The target was CWF19-like protein 2 from Rhabditida: MAKALPRRLYVYRAFHEHKRLEKSFDDCARCIDSSKLAKHNIIAIGINTYLAVVEWDGLDEEHCIIVPTQHSSSTIQLDENVWDEMRLWRKGLVAMWKQEGKDCVFMEMSRHVDSNPHVIVECIPLDVEMGDVAPIYFKKAINECEGEYMDNKKLIETKDLRKQIPKGFSYFAVDFGLSNGFAHVIENHELFPSNFGTEIIAGMLDLPPKKWRKREKDDLAKQRSRAEKFKKMWEPYDWTKRLRKQDDEA

The starting binder was a nanobody, numbered sequentially along its chain: QVQLVESGGGLVQAGGSLRLSCAASGFTSIFDHMAWFRRAPGKEREFVAYISSGSRYTEYTDSVKGRFTISRDHAKNTVSLQMNSLRPEDTAVYYCAKSFFASFFERGYWGQGTRVTVSA

Co-folded model of the target and the binder:
Amino acid sequence: MAKALPRRLYVYRAFHEHKRLEKSFDDCARCIDSSKLAKHNIIAIGINTYLAVVEWDGLDEEHCIIVPTQHSSSTIQLDENVWDEMRLWRKGLVAMWKQEGKDCVFMEMSRHVDSNPHVIVECIPLDVEMGDVAPIYFKKAINECEGEYMDNKKLIETKDLRKQIPKGFSYFAVDFGLSNGFAHVIENHELFPSNFGTEIIAGMLDLPPKKWRKREKDDLAKQRSRAEKFKKMWEPYDWTKRLRKQDDEA
Amino acid sequence: QVQLVESGGGLVQAGGSLRLSCAASGFTSIFDHMAWFRRAPGKEREFVAYISSGSRYTEYTDSVKGRFTISRDHAKNTVSLQMNSLRPEDTAVYYCAKSFFASFFERGYWGQGTRVTVSA
């Protein structure tokens, strides 16, 4: 069980929380009803979640995200049915990538910061060899992040994230395919990289610094091309087809 | 535990060359990013050169591009900085740094520095 947040983080958030929350809803590009949502990147829409390719030059051509339709800052805060649906996408993605001889990672960064970002789960395929070593890289990174902390153990080996991290805590979590993974409670945001998971994978694969420094929106034509390729590949695994078939028969 | 030791500094005339070396000892990881920083008299420490964890990518501050080359020997746990066409403004203490996160060298490991003086 993770320890309570340090007092200084609580005080900082209290001073600014009200005004920042109102702005975060207005600025959100992830809510399903938002006019800022990049619909051309959406691969499929479930009941309470959707799957989309990323709008930036990702770590892989098939870098995608799983997103709840309603604004939430973390997956551990989701109602059970939404949580289960978020995980259903992971099963489909693992099956799809396994057919291509690949492993994958799923990552979540939940920060309780002024911008109150809409949670996403980033999904990144890896060659099997890299997938096999990914737990080693993440374990090292977690154990080496944020100097010496007194309150929370740096590395949490997860079995059920919702039982191991209290709601309202800031955290990073990673899973390796459908296997259990790791989590880290973020206590000092200044000492924890905002692109933590991205930087680990990019370093593991020795990718160019531009891949993890700043997520600049990619050319619209490239986004559409990636989305079209992904849709074709995803089609046999798309469980949301059953939702459309039910509507047609009714 | 982790120690970084720079060497190769000294006095050189403008237009000359020096090769700095940084030896890592203790626990080190082949996954680490490495960089050189420098601090000129009366100034703050500034970035000089970077090499990625797998050594495929390098970056340099603008004032040294084309003159300095960073390189890395994974087997010896060393990183080097070849400094050519040296100028008086390159005079500084040069520090080797390593970090698992390239965005957070400040929180990584640092050597004690080696002094480079470039005379007119």
């Amino acid at each position: 069980m993770a320890k309570a947040l340090p007092r200084r983080l609580y005080v900082y958030r209290a001073f600014h929380e009200h005004k920042r929350l109102e702005k975060s809803f207005d600025d959100c590009a992830r809510c399903i009803d938002s006019s800022k949502l990049a619909k051309h990147n959406i691969i499929a829409i479930g009941i309470n979640t959707y799957l989309a390719v990323v709008e930036w030059d990702g770590l892989d051509e098939e870098h995608c995200i799983i997103v709840p339709t309603q604004h939430s800052s973390s997956t551990i805060q989701l109602d059970e049915n939404v949580w289960d649906e978020m995980r259903l996408w992971r099963k489909g993605l693992v099956a799809m990538w396994k057919q291509e001889g690949k492993d994958c990672v799923f990552m979540e960064m939940s920060r309780h910061v002024d911008s109150n970002p809409h949670v996403i789960v980033e999904c990144i395929p890896l060659d099997v060899e890299m997938g096999d070593v990914a737990p080693i890289y993440f374990k090292k990174a977690i154990n080496e992040c944020e100097g010496e902390y007194m309150d929370n153990k740096k590395l949490i080996e997860t079995k059920d994230l919702r039982k191991q991290i209290p709601k309202g805590f800031s955290y990073f979590a990673v899973d390796f395919g459908l296997s259990n993974g790791f989590a880290h409670v973020i206590e000092n945001h200044e000492l924890f990289p905002s692109n933590f998971g991205t930087e680990i994978i990019a370093g593991m694969l020795d990718l160019p610094p531009k891949k993890w420094r700043k997520r600049e929106k990619d050319d619209l034509a490239k986004q559409r091309s990636r989305a079209e390729k992904f849709k074709k590949m995803w089609e046999p695994y798309d469980w949301t087809k059953r939702l459309r078939k039910q509507d047609d028969e009714a | 535990q982790v120690q970084l030791v720079e060497s190769g500094g000294g006095l050189v005339q403008a237009g000359g060359s020096l090769r700095l070396s940084c030896a890592a000892s203790g626990f080190t990881s082949i996954f680490d990013h490495m960089a050189w920083f420098r601090r000129a008299p009366g100034k703050e420490r500034e970035f000089v050169a970077y090499i990625s964890s797998g050594s495929r990518y390098t970056e340099y501050t603008d004032s040294v591009k084309g003159r300095f080359t960073i390189s890395r020997d994974h087997a010896k746990n060393t990183v080097s900085l070849q400094m050519n066409s040296l100028r008086p403004e390159d005079t500084a203490v040069y520090y080797c740094a390593k970090s698992f996160f390239a965005s957070f060298f400040e929180r990584g490991y640092w050597g004690q520095g080696t002094r480079v003086t470039v005379s007119a």

Every structure and binding outcome here was computed rather than measured.

The first candidate combined p.Gly54Tyr in CDR2 with p.Phe104Tyr in CDR3. The glycine backbone had hydrogen-bonded to target Asp206, and the phenylalanine had rested against target Leu191, Phe192 and Pro193. Together the edits were predicted to reduce affinity. The complex could not be modelled reliably, so neither edit could be singled out.

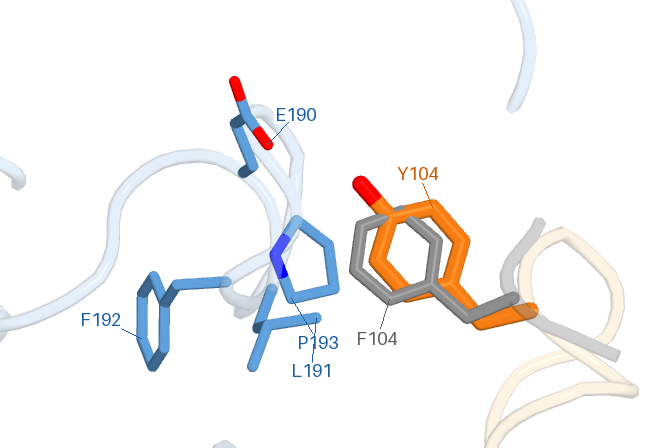
The p.Phe104Tyr edit, with the old side chain gray, the new one orange, and target Leu191, Phe192 and Pro193 blue. Here and below, any dashes link polar atoms that lie close in one sampled model; only those that persist from model to model count as bonds in the text.

The edit p.Phe101Asn replaced a CDR3 ring lying among target Ala141, Pro193, Phe196, Glu199 and Ile200. Benchmarked against the parent sequence, the best design so far, it ranked lower for predicted binding. No dependable binding geometry emerged, but a small polar amide probably suited this largely hydrophobic patch poorly.

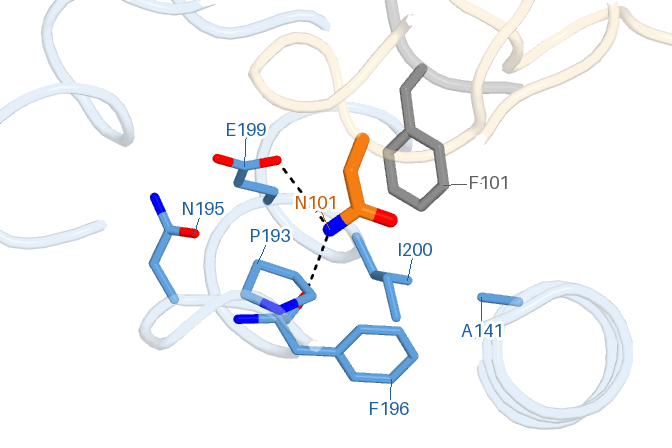
The p.Phe101Asn edit, with target Ala141, Pro193, Phe196 and Ile200.

In CDR1, p.Phe31Trp enlarged a ring that touched target Tyr137. The binder was expected to bind about as well as before, and the edit was not kept. Tryptophan preserved the contact and added a hydrogen bond to the same tyrosine, apparently for little net gain.

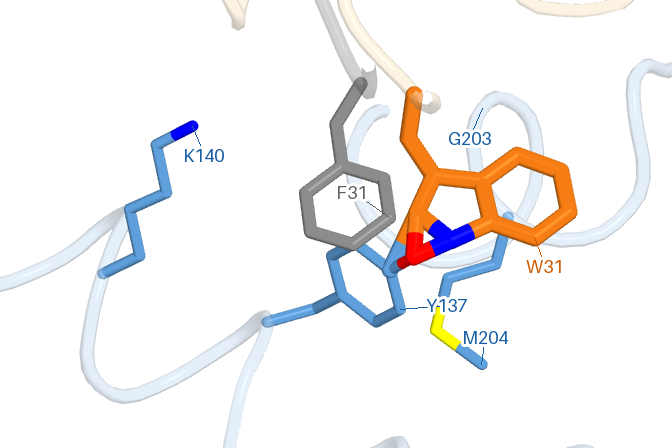
The p.Phe31Trp edit beside target Tyr137 and Met204.

With p.Phe101Ile, a branched aliphatic chain replaced the ring in the patch around target Phe196. Predicted affinity held steady, and the parent sequence stood. Isoleucine reached only target Phe196 and Glu199, while binder Ser53 gained a backbone hydrogen bond to target Asp206. Set beside asparagine, this suggested that hydrophobic character mattered more than aromaticity.

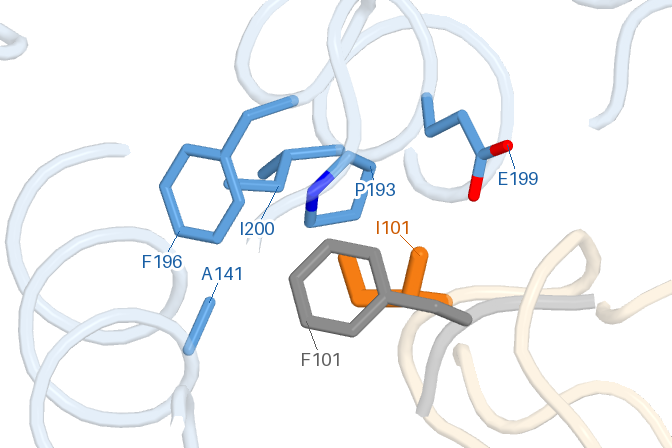
The p.Phe101Ile edit, with target Phe196, Glu199 and Ile200.

The edit p.Phe100Met altered the neighbouring CDR3 residue, which leaned on target Ala141. In the modelled complex this was an affinity-enhancing change, and it entered the parent sequence. Methionine touched target Lys140 as well as Ala141, perhaps because a flexible chain followed the helix surface better than a rigid ring. Elsewhere, binder Ser53 gained a backbone hydrogen bond to target Asp206, and binder Phe104 lost contact with target Phe192.

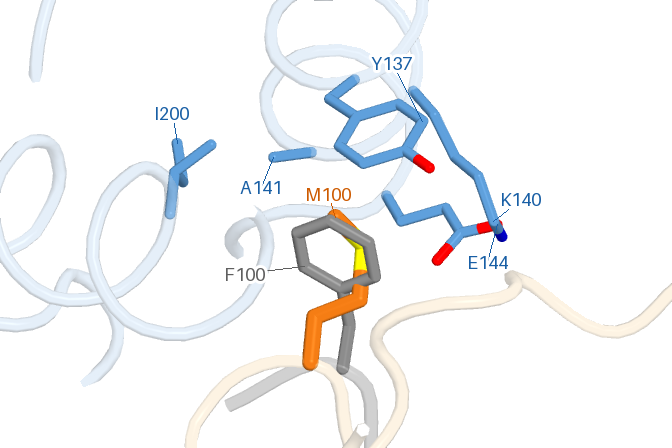
The p.Phe100Met edit beside target Tyr137, Lys140 and Ala141.

The next candidate paired p.Gly54Leu, at the backbone contact with target Asp206, and p.Phe101Leu, in the patch around target Phe196. It ranked below the parent sequence for predicted binding. Binder Leu54 kept the hydrogen bond and lay against Asp206, while binder Leu101 met target Pro193, Phe196 and Glu199. Other contacts appeared, including a salt bridge from binder Arg56 to target Asp206, so the contacts offered no clear explanation.

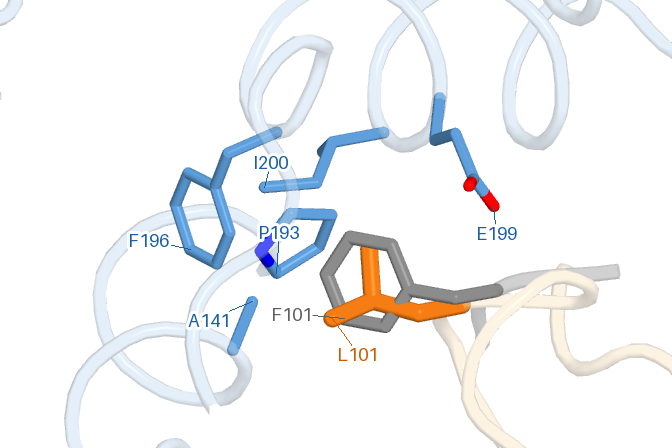
The p.Phe101Leu edit, with target Pro193, Phe196 and Glu199.

Another pairing joined p.Asp32Tyr in CDR1 with p.Phe104Gln. The aspartate had made no lasting contact, whereas the phenylalanine had touched target Leu191 and Pro193. The binder was predicted to bind better, and both edits were carried forward. The tyrosine only grazed target Lys140 and Glu144, the glutamine retained Pro193, and binder Phe31 lost a contact with target Met204. Removing a negative charge near Glu144 may have helped, although this candidate could not separate the edits.

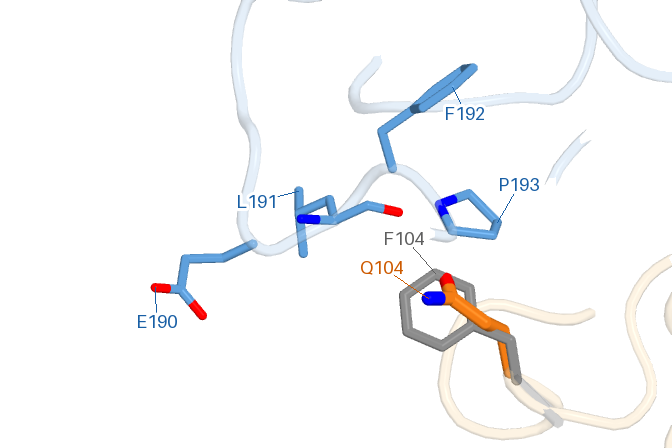
The p.Phe104Gln edit beside target Leu191 and Pro193.

In CDR2, p.Ser53Ile replaced a serine that hydrogen-bonded to the backbone of target Gly203 and, through its own backbone, to target Asp206. Computed affinity stayed about level, and serine was retained. Isoleucine kept the Asp206 bond and rested on Gly203. Binder Ile30 gained a backbone bond to target Tyr137 while binder Ser103 and Arg107 lost contacts, so gains and losses may have cancelled.

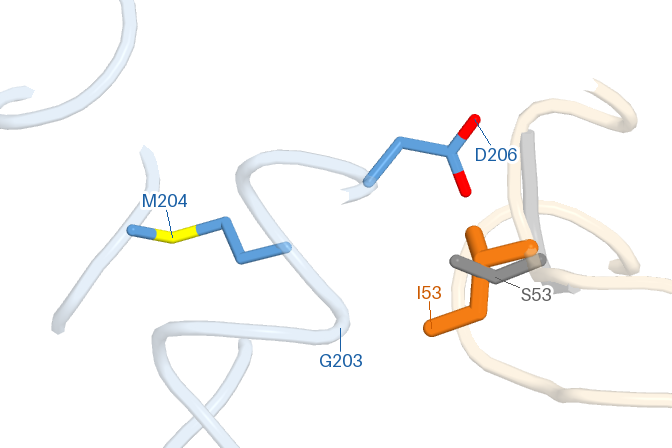
The p.Ser53Ile edit, with target Gly203, Met204 and Asp206.

A double reversion, p.Tyr32Asp with p.Met100Phe, removed the tyrosine that brushed target Lys140 and Glu144 and the methionine that now lay along target Tyr137, Lys140 and Ala141. It was modelled as a strongly affinity-reducing change. Aspartate found no stable partner, phenylalanine touched the same residues as methionine, and binder Phe101 and Gln104 both lost target Pro193. The pair may have shifted how CDR3 sat on the target.

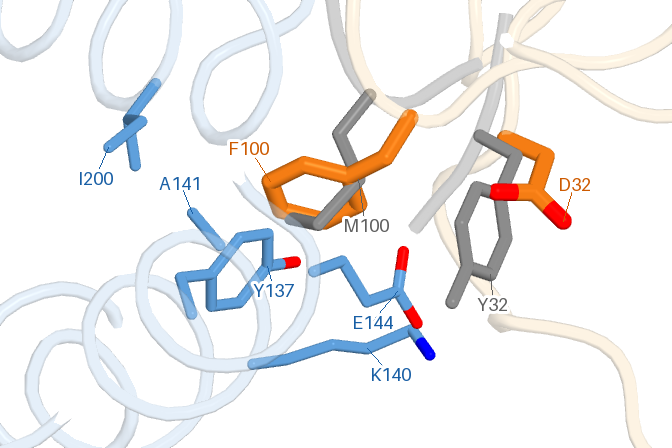
The p.Met100Phe and p.Tyr32Asp edits, with target Tyr137, Lys140, Ala141 and Glu144.

Made alone, p.Met100Phe replaced the same methionine on the target helix while binder Tyr32 stayed. Against the parent sequence, it ranked lower for predicted binding. The ring kept target Lys140 and Ala141 but lost Tyr137, again suggesting that methionine fitted better. The decline was milder than for the double reversion, implying that tyrosine served better than aspartate at position 32 despite its faint contacts.

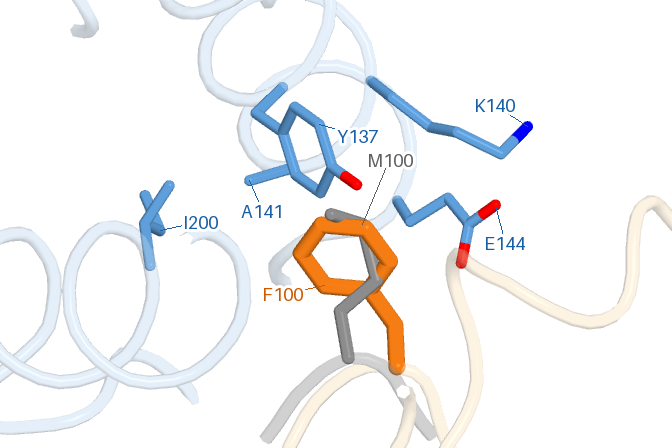
The p.Met100Phe edit beside target Tyr137, Lys140 and Ala141.

The edit p.Gly54Arg put a long, positive side chain on the residue whose backbone bonded to target Asp206. The binder was expected to bind worse. Arginine nevertheless kept that bond, pressed against Asp206 and hydrogen-bonded to the backbone of target Met204. These contacts did not account for the decline; the loop may have needed a backbone shape most accessible to glycine.

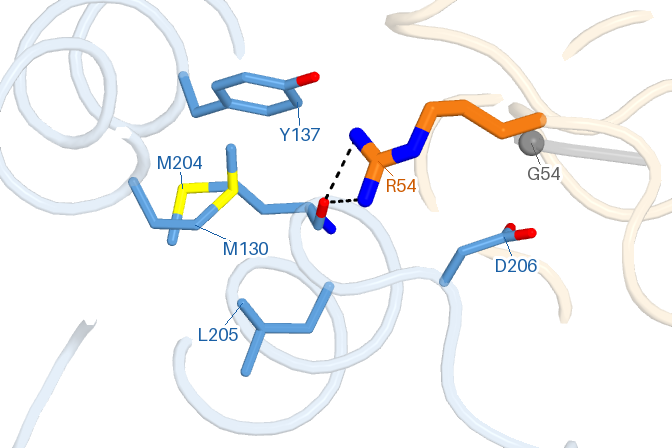
The p.Gly54Arg edit, with target Met204, Leu205 and Asp206.

On its own, p.Phe101Leu replaced the ring spanning target Ala141, Pro193, Phe196, Glu199 and Ile200. Modelled affinity was essentially unchanged, and phenylalanine stayed. Leucine gave up Ala141 and Ile200 but apparently supplied enough hydrophobic surface. This pointed to p.Gly54Leu as the likelier liability in the earlier pairing, although the parent sequence had since changed.

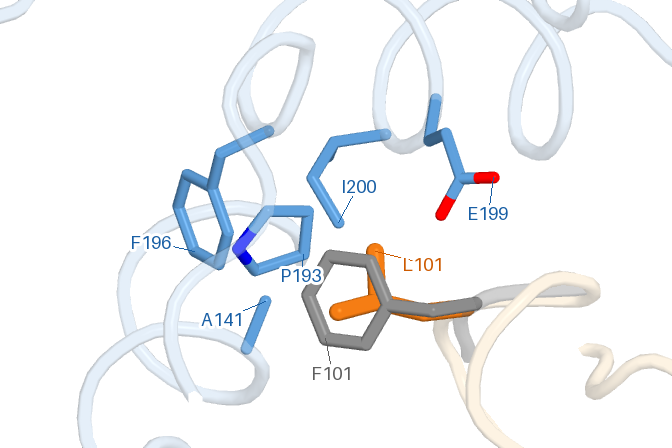
The p.Phe101Leu edit among target Ala141, Pro193, Phe196 and Glu199.

The edit p.Phe101Tyr added a hydroxyl to that same ring beside target Phe196. For the computed complex, this was an affinity-reducing change. Tyrosine hydrogen-bonded to the backbone of target Ala141 and lost contact with target Glu199. The new bond probably failed to repay the cost of moving a polar group from water into hydrophobic surroundings.

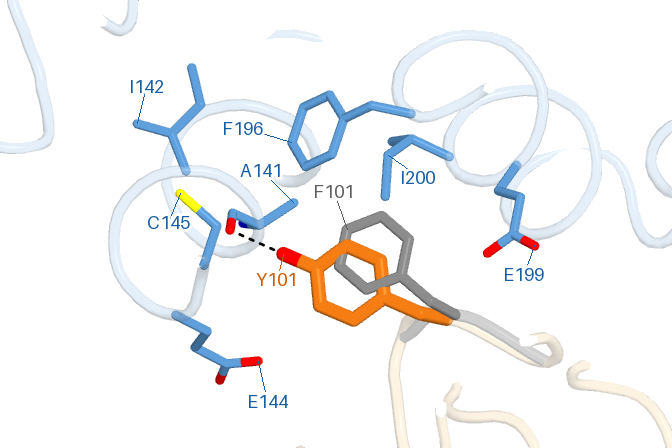
The p.Phe101Tyr edit, with target Ala141, Phe196, Glu199 and Ile200.

In CDR3, p.Arg107Gln replaced an arginine that hydrogen-bonded to the backbone of target Glu146 and touched both it and target Leu191. The candidate ranked about equally with the parent sequence for predicted binding and was not adopted. Glutamine merely skimmed Leu191, and binder Ser53, Met100 and Ser103 also lost contacts. The arginine's interactions therefore seemed dispensable.

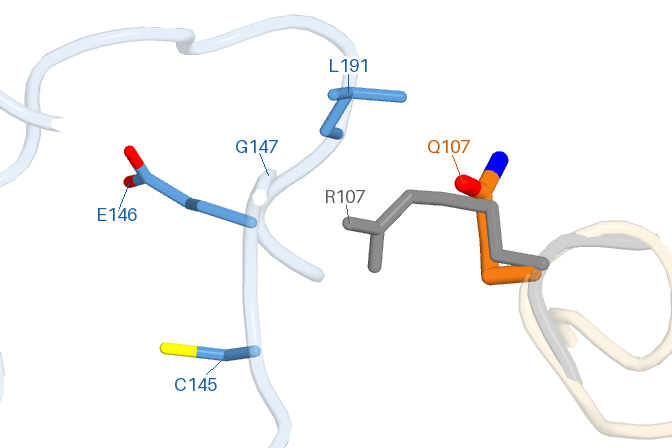
The p.Arg107Gln edit beside target Glu146 and Leu191.

In CDR2, p.Ser52Phe exchanged a small residue hydrogen-bonded to target Asp206 for an aromatic one. The binder was predicted to bind far worse. The ring met target Gly203 and Trp212, and binder His33 gained contacts with target Glu199 and Trp212. However, the serine's bond to Asp206 vanished, along with those from the backbones of binder Ser53, Gly54 and Arg56. The added bulk probably pushed the loop off the aspartate.

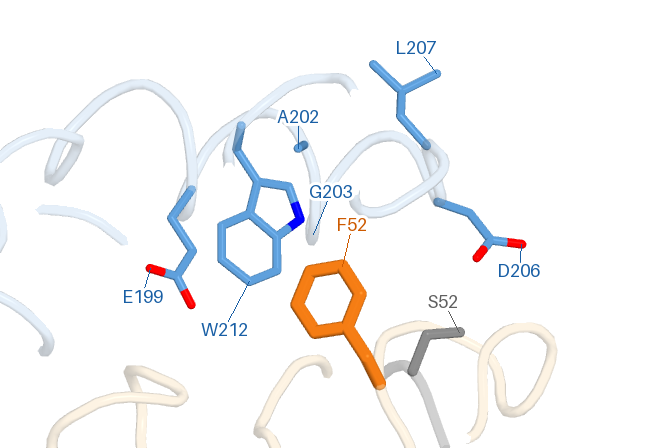
The p.Ser52Phe edit, with target Gly203, Asp206 and Trp212.

The edit p.Gly54Pro placed a cyclic residue where the glycine backbone bonded to target Asp206. Predicted affinity declined sharply. Proline still touched Asp206 but had no amide hydrogen to donate. Binder Ser53 and Arg56 also lost their backbone bonds to it, and Ser53 its bond to target Gly203, suggesting that the loop's hydrogen bonds depended on one another.

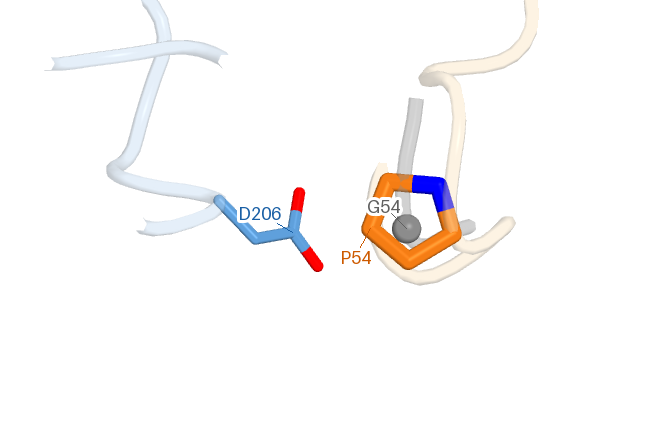
The p.Gly54Pro edit beside target Asp206.

The best design carried p.Asp32Tyr, p.Phe100Met and p.Phe104Gln, had a confidently modelled interface, and ranked far above the start for predicted binding: QVQLVESGGGLVQAGGSLRLSCAASGFTSIFYHMAWFRRAPGKEREFVAYISSGSRYTEYTDSVKGRFTISRDHAKNTVSLQMNSLRPEDTAVYYCAKSMFASQFERGYWGQGTRVTVSA

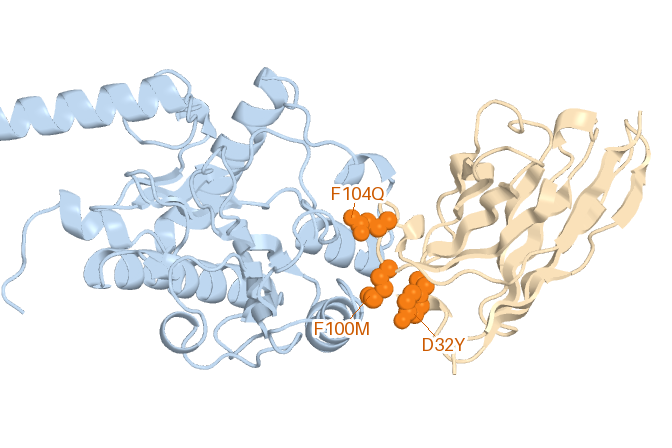
The whole final complex, with the target pale blue, the binder pale orange and the side chains that differ from the start as orange spheres.

The predictions favored a CDR2 loop that gathered hydrogen bonds around target Asp206, using serine at binder position 52, glycine at 54 and the backbones of Ser53 and Arg56. Nearby, binder Tyr57 covered target Leu207 to Pro209 and binder Glu59 formed a salt bridge with target Arg213, although neither was varied.

In CDR3, they favored flexible methionine at position 100 against the target helix, and a sizeable nonpolar residue at 101, where phenylalanine, leucine and isoleucine were comparable. Binder Ala102 and Ser103, also unvaried, hydrogen-bonded to target Glu199. Tyrosine was preferred to aspartate at binder position 32, whereas glutamine at 104 was never assessed alone, and positions 31, 53 and 107 tolerated the edits tried without benefit.

The changes predicted to weaken binding were chiefly a bulky ring at binder position 52, replacement of Gly54, especially by proline, and polar groups at 101. Added contacts did not rescue those designs.